# Fitting a nanobody to a phage tail protein

The surface this nanobody covers, on a phage tail protein from Enterobacteriaceae, is mostly loops, with a few strand residues and a touch of helix. It brings together the start of the chain, a proline-containing stretch from the middle and a segment nearer the end.

Target sequence: MANLTFSNNIKLSDFTLSSKSPQYSNQSWTGALIQRSTGVQWYTFNFTLNFNQRDRQEVLAFIAEYSQGKLFTIPLGHLSTYKGKQTGAVSVKNDVKRGVYKFTTASAQQLEVGTMIQFGNHKKIYQIVANTGTEVSIFPALQANIQANETVFYNGLVIEARLDVDNDFQMPVTNLVAITFKCTEVVR

Starting nanobody: DVQLVESGGGLVQPGGSLRLSCAYSGSIFYAFNVDWYRQAPGKERELVAGITTGTYGGADSTNYADSVKGRFTISRDSAKNTVYLQMNSLKPEDTAVYYCNALVWSGDRRRYYWGQGTQVTVSS

Folding the sequences together gives this model.
């Protein structure tokens, strides 16, 4: 698993993040549409590499290395900048098993609903959907066990992902090149 | 591992200025955020200023406690792995031990690191 970096000749821009949460949908005998959550959620994102054609080899090497589903991790950057009221560390009070959708914090905290968070032991990004000050509900449910004293990151988030299989990697003939890559968060 | 070292504290008269430095070193892949906190005797530690590293063409983002807005300026020199706190128009109420705190990605881990602190004393 590799932290993704580019030289100064390759500028990364146009980082966009989308949440995917598919639902089951069925048609009843009467034709009514019935929808319910699958409980599964992941993020997708795009980013654009901007470079001069003379520097294309670094981008070609990136495509060659990662086009076969190799995982990478990158910072979410300003998309995960925390602007809320919480300051200081947040940690988990008790062990919590995979599949549970809430946890207790070791101390009172002020994290807002809608805040993206991560735990220290895995890179899945969760969103806070409720908070009592010590009990935090998340979506999706935990995808790994967490333990007492596990750090809860609400800033400095990263995303672990792979390139989507339907990317078009054709190199244009222009001197200034911009190529957009589609990526999907790893779900375990 | 990662180390944070504060410097630049000292004794200064009211109205004076100091520049604190927080140098971080070690195996650092990425520094997400560096904050300055302060703690006066008998008081709780409080956030003074923070700087979040800009990425993907974005500029660094700064924030300040209301008590220091307009007087303190936080800045970063990424080439030196150093964050500065320029403190102007200092008041006796600014007397405290100042700590830097960084959220750093080192190896496969993100961790908060604290410095040992530097004393700032404002008195005539």
């Amino acid at each position: 698993m590799a932290n993704l970096t580019f030289s100064n000749n390759i500028k990364l821009s146009d980082f966009t993040l989308s949440s995917k949460s598919p639902q089951y949908s069925n048609q009843s005998w009467t034709g009514a549409l019935i929808q319910r959550s699958t409980g599964v959620q992941w993020y997708t994102f795009n980013f654009t590499l901007n470079f001069n054609q003379r520097d294309r080899q670094e981008v070609l090497a990136f495509i060659a290395e990662y086009s076969q589903g190799k995982l990478f991790t990158i910072p979410l950057g300003h998309l995960s900048t925390y602007k809320g009221k919480q300051t200081g560390a947040v940690s988990v009070k008790n062990d919590v098993k995979r599949g549970v959708y809430k946890f207790t914090t070791a101390s009172a905290q002020q994290l807002e609903v809608g805040t993206m968070i991560q735990f220290g032991n895995h890179k899945k990004i969760y969103q806070i959907v409720a908070n009592t000050g010590t009990e935090v509900s998340i979506f999706p449910a935990l995808q790994a066990n967490i333990q007492a004293n596990e750090t809860v990151f609400y800033n400095g988030l990263v995303i672990e992902a792979r390139l989507d299989v339907d990317n078009d990697f054709q190199m244009p003939v222009t001197n200034l090149v911009a190529i957009t890559f589609k990526c999907t968060e790893v779900v375990r | 591992d990662v180390q944070l070292v504060e410097s630049g504290g000292g004794l200064v008269q009211p109205g004076g200025s100091l520049r604190l430095s927080c140098a971080y070193s070690g195996s650092i892949f990425y520094a997400f955020n560096v904050d300055w906190y302060r703690q006066a005797p008998g008081k709780e530690r409080e956030l003074v200023a923070g700087i979040t590293t800009g990425t993907y063409g974005g500029a660094d983002s700064t924030n300040y406690a209301d008590s220091v807005k307009g007087r303190f300026t936080i800045s970063r020199d990424s080439a030196k792995n150093t964050v500065y706190l320029q403190m102007n128009s200092l008041k006796p109420e600014d007397t405290a031990v100042y700590y830097c705190n960084a959220l750093v990605w080192s190896g496969d881990r993100r961790r908060y690191y604290w410095g040992q602190g530097t004393q700032v004393t404002v008195s005539s």

Residues are numbered sequentially along each chain, not by an antibody scheme. Every structure and binding outcome here comes from computation rather than measurement.

At the start, the binder's CDR1 lies over target Asn3, Thr5 and Pro75, and CDR2 reaches from target Leu12 to Thr81. CDR3 spans Asn3, Gln118, Phe153 and Val158, while the framework meets Thr87 and Gly88. All substitutions are in the binder, and each mutant is compared with the parent sequence, the best design up to that point.

## Y56E and G57P

Y56E with G57P may render the binder less potent than the parent sequence. In CDR2, Tyr56 nestles against target Leu12, Phe15 and Pro75 and hydrogen-bonds to the Pro75 backbone. Glutamate gives all this up for contact with target His78, and Pro57 loses glycine's faint touch on Leu12. A charge probably suits this greasy patch poorly, though proline may also strain the loop. Neither is kept.

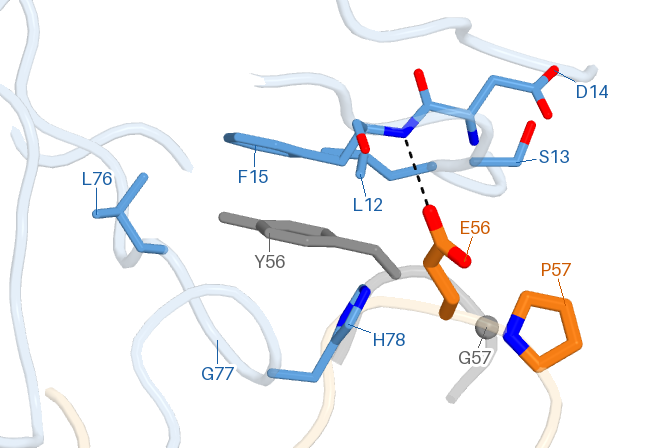
Y56E and G57P near target Leu12, Phe15 and His78, with old side chains in gray, new ones in orange and target residues in blue. Here and below, any dashes link polar atoms that lie close in one sampled model; the text follows the consensus of the predictions, so the two can differ.

## T52V and L103S

If T52V and L103S are engineered into this binder, the target is predicted to find it an essentially unchanged partner. Valine in CDR2 loses threonine's contact with target Thr81, while serine in CDR3 still reaches target Phe153, as leucine does. The pose shifts, dropping framework hydrogen bonds to target Gly88 and Lys83 but bringing binder Trp105 against Lys123. These changes may offset each other, and the parent sequence stays.

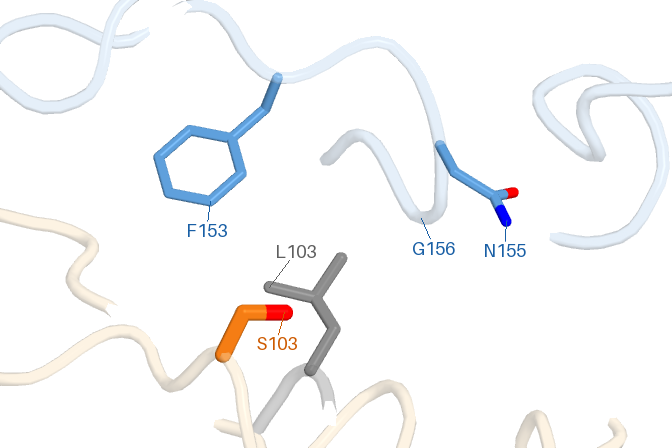
L103S beside target Phe153, Asn155 and Gly156.

## F29R and W105F

The computed verdict on F29R with W105F is about the same binding. In CDR1, Arg29 keeps phenylalanine's contact with target Asn3 but not Thr5. In CDR3, Trp105 spans target Asn3, Thr73, Pro75 and Val158, whereas the smaller phenylalanine covers Gly156 and Val158. Binder Phe32 moves toward target Ser80, Thr81 and Asn155, perhaps compensating. The pair is not retained.

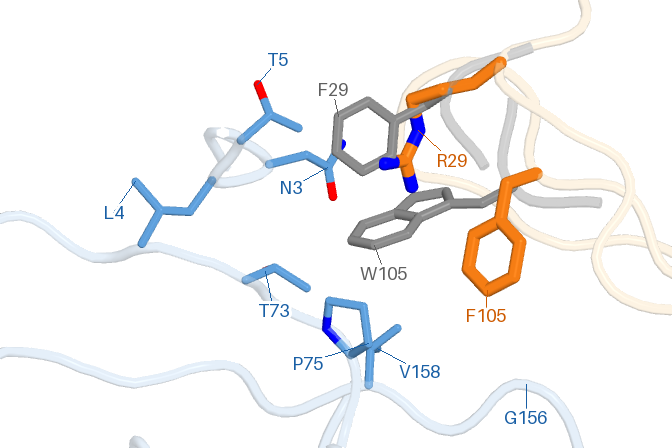
W105F and F29R among target Asn3, Thr5, Pro75 and Val158.

## R111Y

R111Y makes predicted binding stronger. Neither arginine nor tyrosine at this CDR3 position holds a steady contact with the target, so any effect is presumably indirect. Elsewhere, the backbone of binder Gly107 gains a hydrogen bond to target Asn3, and binder Tyr56 meets target Gly77. Tyrosine may favor a better-fitting loop shape. This mutant becomes the parent sequence.

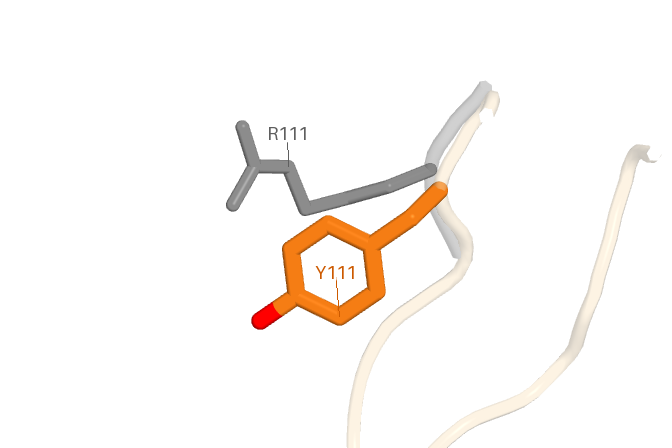
R111Y, with no target residue close enough to be drawn.

## F29Y and R109Y

F29Y with R109Y may leave the binder less potent than its parent. Tyr29 preserves phenylalanine's contacts with target Asn3 and Thr5 and adds a hydrogen bond to the Asn3 backbone. In CDR3, Arg109 only grazes target Gly120, Asn121 and Glu150, and tyrosine grazes just Gly120. Losing a positive charge near Glu150 could matter, but the contacts do not clearly explain the decline. Both are dropped.

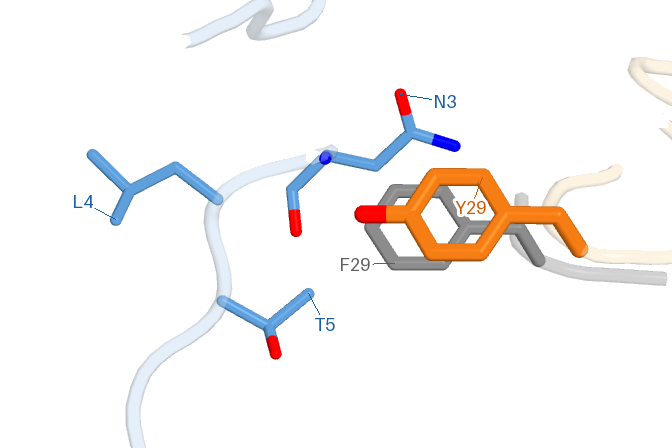
F29Y beside target Asn3, Leu4 and Thr5.

## N33I

With N33I engineered in, the target is expected to find the binder much the same partner. Asn33 in CDR1 merely brushes target Asn155, and isoleucine settles against it. A hydrocarbon side chain probably gains little from so polar a neighbor, and the parent sequence keeps asparagine.

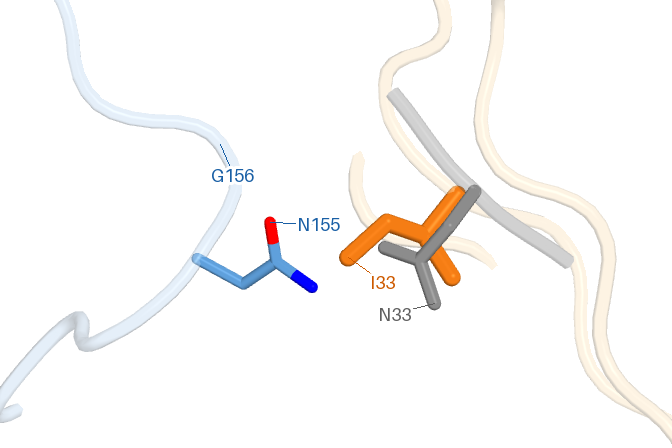
N33I next to target Asn155 and Gly156.

## T55L and G58E

The modelled verdict on T55L with G58E is improved binding. In CDR2, Thr55 only skims target Gly77 and His78, while the longer leucine rests on Pro75 and Gly77. Gly58 has no steady contact, but glutamate lies against target His78 and hydrogen-bonds to it. Both make chemical sense, one nonpolar against proline and the other polar against histidine, and their contributions cannot be separated. Both enter the parent sequence.

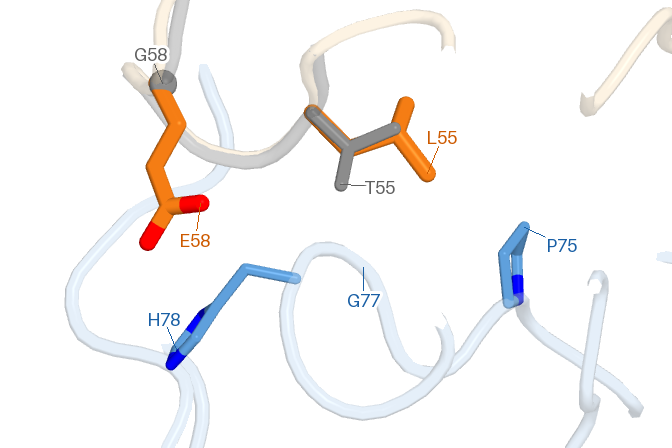
T55L and G58E beside target Pro75, Gly77 and His78.

## S106R and R110Q

Together, S106R and R110Q make predicted binding little different. CDR3 position 106 has no steady target contact as serine or arginine. Gln110 preserves arginine's hydrogen bonds to target Gln118 and the Gly156 backbone, and still lies against Phe153, trading contact with Val158 for Gly156. The positive charge at 110 therefore seems dispensable. The pair is not carried forward.

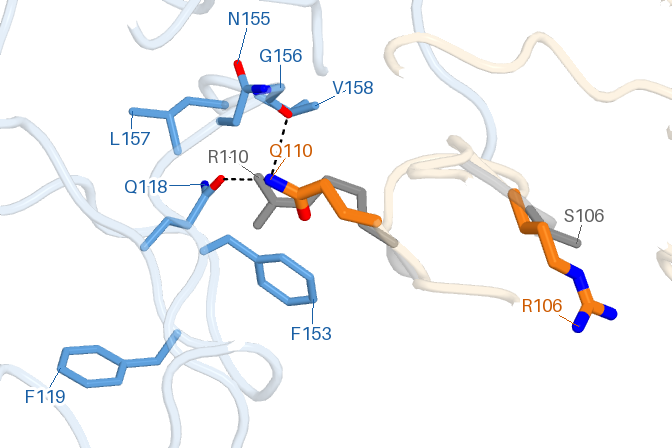
R110Q and S106R, with target Gln118, Phe153, Gly156 and Val158.

## T52R and R110W

T52R with R110W may render the binder far less potent than the parent sequence. The mutant cannot be placed reliably on the target, so its contacts are unknown. In the parent, Thr52 sits against target Thr81, and Arg110 hydrogen-bonds to target Gln118 and Gly156. Either bulkier replacement could crowd the interface, and tryptophan may be unable to reproduce those bonds. Both are discarded.

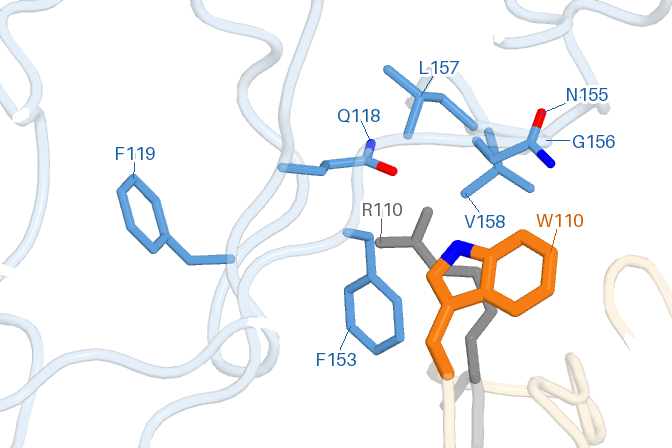
R110W with target Gln118, Phe153, Gly156 and Val158.

## R110S and Y112G

If R110S and Y112G are introduced, the target is predicted to find the binder a much looser partner. Serine keeps the hydrogen bond to the target Gly156 backbone but no longer reaches Gln118, Phe153 or Val158. Glycine removes the ring of CDR3 Tyr112, which covers target Thr151 and Phe153. The pose shifts, and binder Phe29 leaves target Asn3 and Thr5. Shrinking both side chains likely removes an anchor around Phe153, and the parent sequence stands.

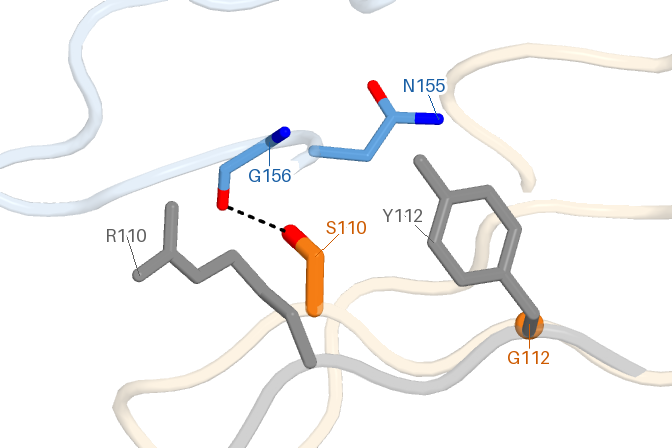
R110S and Y112G near target Asn155 and Gly156, with the old binder laid onto the new pose.

## A31L and R110Q

The predicted verdict on A31L with R110Q is better binding. Neither alanine nor leucine at CDR1 position 31 makes steady target contact. Gln110 again keeps the bonds to target Gln118 and Gly156 and the contact with Phe153, while releasing Val158. Binder Tyr30 gains a hydrogen bond to the target Leu4 backbone, and binder Trp105 moves from target residues 73–75 toward Lys123, hydrogen-bonding to Asn3.

Since R110Q alongside S106R is roughly neutral, Leu31 may help by reshaping CDR1, but neither substitution is tested alone. Both join the parent sequence.

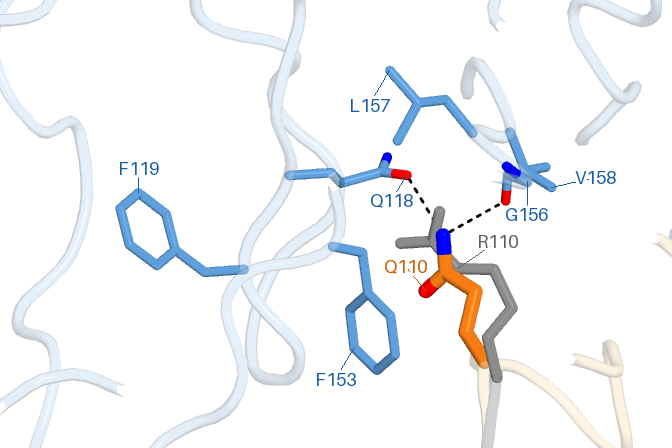
R110Q among target Gln118, Phe153, Gly156 and Val158.

## F32L

F32L makes computed binding weaker. In CDR1, Phe32 bridges target Pro75, Gly156 and Val158, while leucine falls short of Val158. Binder Tyr30 also loses its bond to target Leu4, and binder Trp105 and Asp108 let go of target Lys123. The broad ring appears to fill this space better and may brace its neighbors. Phenylalanine stays.

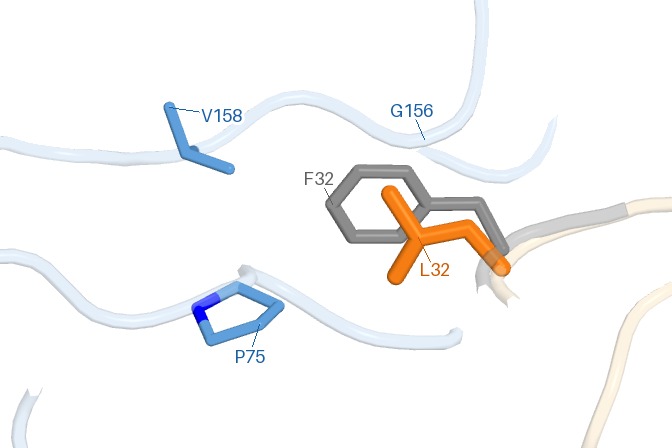
F32L beside target Pro75, Gly156 and Val158.

## Y112A

Y112A may make the binder much less potent than its parent. Alanine has no steady target contact, whereas tyrosine covers target Thr151 and Phe153. The pose shifts, and binder Tyr30 and Tyr37 lose their hydrogen bonds to the target backbone at Leu4 and Gly88. This lone substitution suggests that Tyr112 helps hold the whole nanobody in register, and tyrosine is retained.

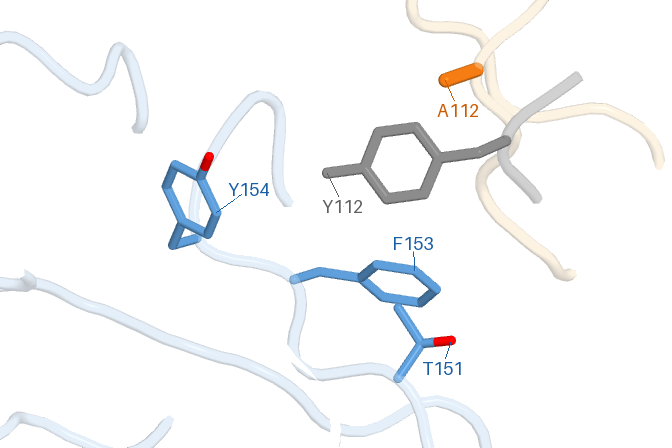
Y112A next to target Thr151, Phe153 and Tyr154.

## Y30E

Should Y30E be engineered in, the target is expected to find the binder a far looser partner. In CDR1, Tyr30 lies against target Asn3 and Pro75 and hydrogen-bonds to the Leu4 backbone. Glutamate only brushes Asn3, and binder Phe32 and Leu55 lose Pro75 too. A charged, ringless side chain probably cannot sustain the nonpolar cluster around that proline. The parent sequence is unchanged.

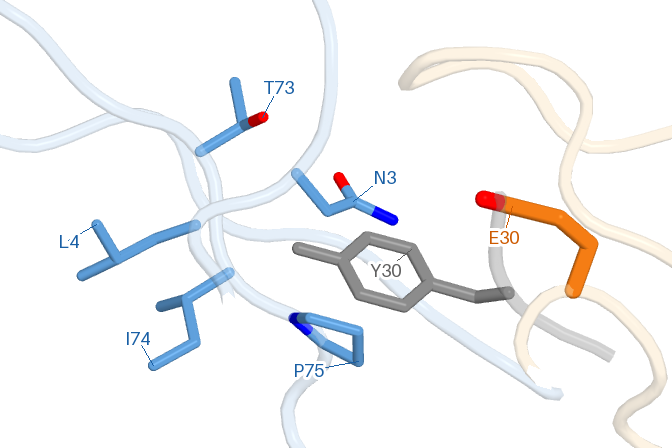
Y30E near target Asn3, Leu4 and Pro75.

## Q110I and Y112T

The computed verdict on Q110I with Y112T is sharply reduced binding. No trustworthy arrangement of the complex emerges, so only the parent's contacts offer clues. Isoleucine lacks the amide that lets Gln110 hydrogen-bond to target Gln118, and threonine lacks the ring that Tyr112 lays on target Phe153. Either loss could be responsible, and neither substitution is kept.

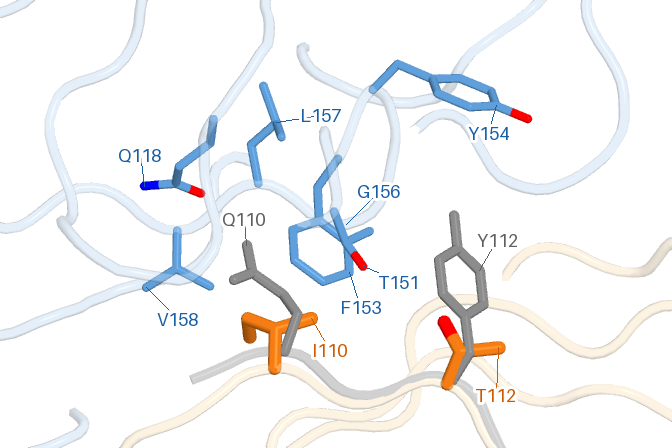
Q110I and Y112T near target Gln118, Thr151 and Phe153, with the mutant laid onto the earlier design's pose.

## The resulting nanobody

The best design carries A31L, T55L, G58E, R110Q and R111Y. It is predicted to bind far better than the start, with a confidently modelled interface.

Final sequence: DVQLVESGGGLVQPGGSLRLSCAYSGSIFYLFNVDWYRQAPGKERELVAGITTGLYGEADSTNYADSVKGRFTISRDSAKNTVYLQMNSLKPEDTAVYYCNALVWSGDRQYYYWGQGTQVTVSS

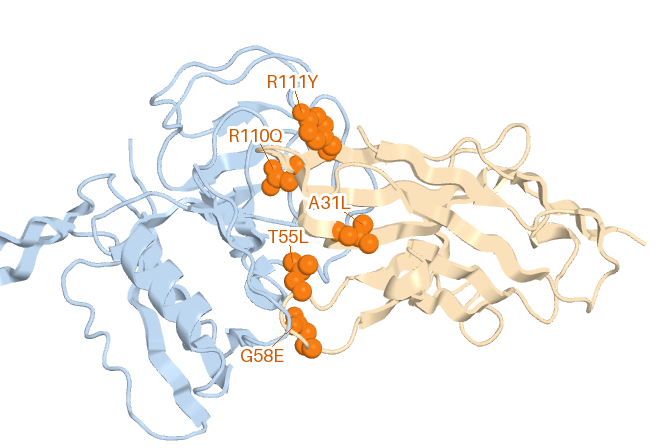
The final complex, with the target in pale blue, the binder in pale orange and side chains that differ from the start as orange spheres.

## What this target wants

The predictions favor aromatic side chains over the target's nonpolar patches. Single substitutions make the clearest case for binder Tyr112 against target Thr151 and Phe153, Tyr30 against Asn3 and Pro75, and Phe32 across Pro75 and Val158. Tyr56 near target Leu12 and Pro75 looks similarly valuable, though it changes only in a pair.

At binder position 110, they favor a long polar side chain, glutamine or arginine, that reaches both target Gln118 and the Gly156 backbone. Leu55 and Glu58 are favored together, although the glutamate's contact with target His78 does not persist in the final model. Tyr111, and possibly Leu31, seem to help without steady contacts of their own.

The predictions argue against small residues at 112, leucine at 32 and glutamate at 30. With less certainty, they also discourage glutamate at 56 and short or hydrophobic side chains at 110.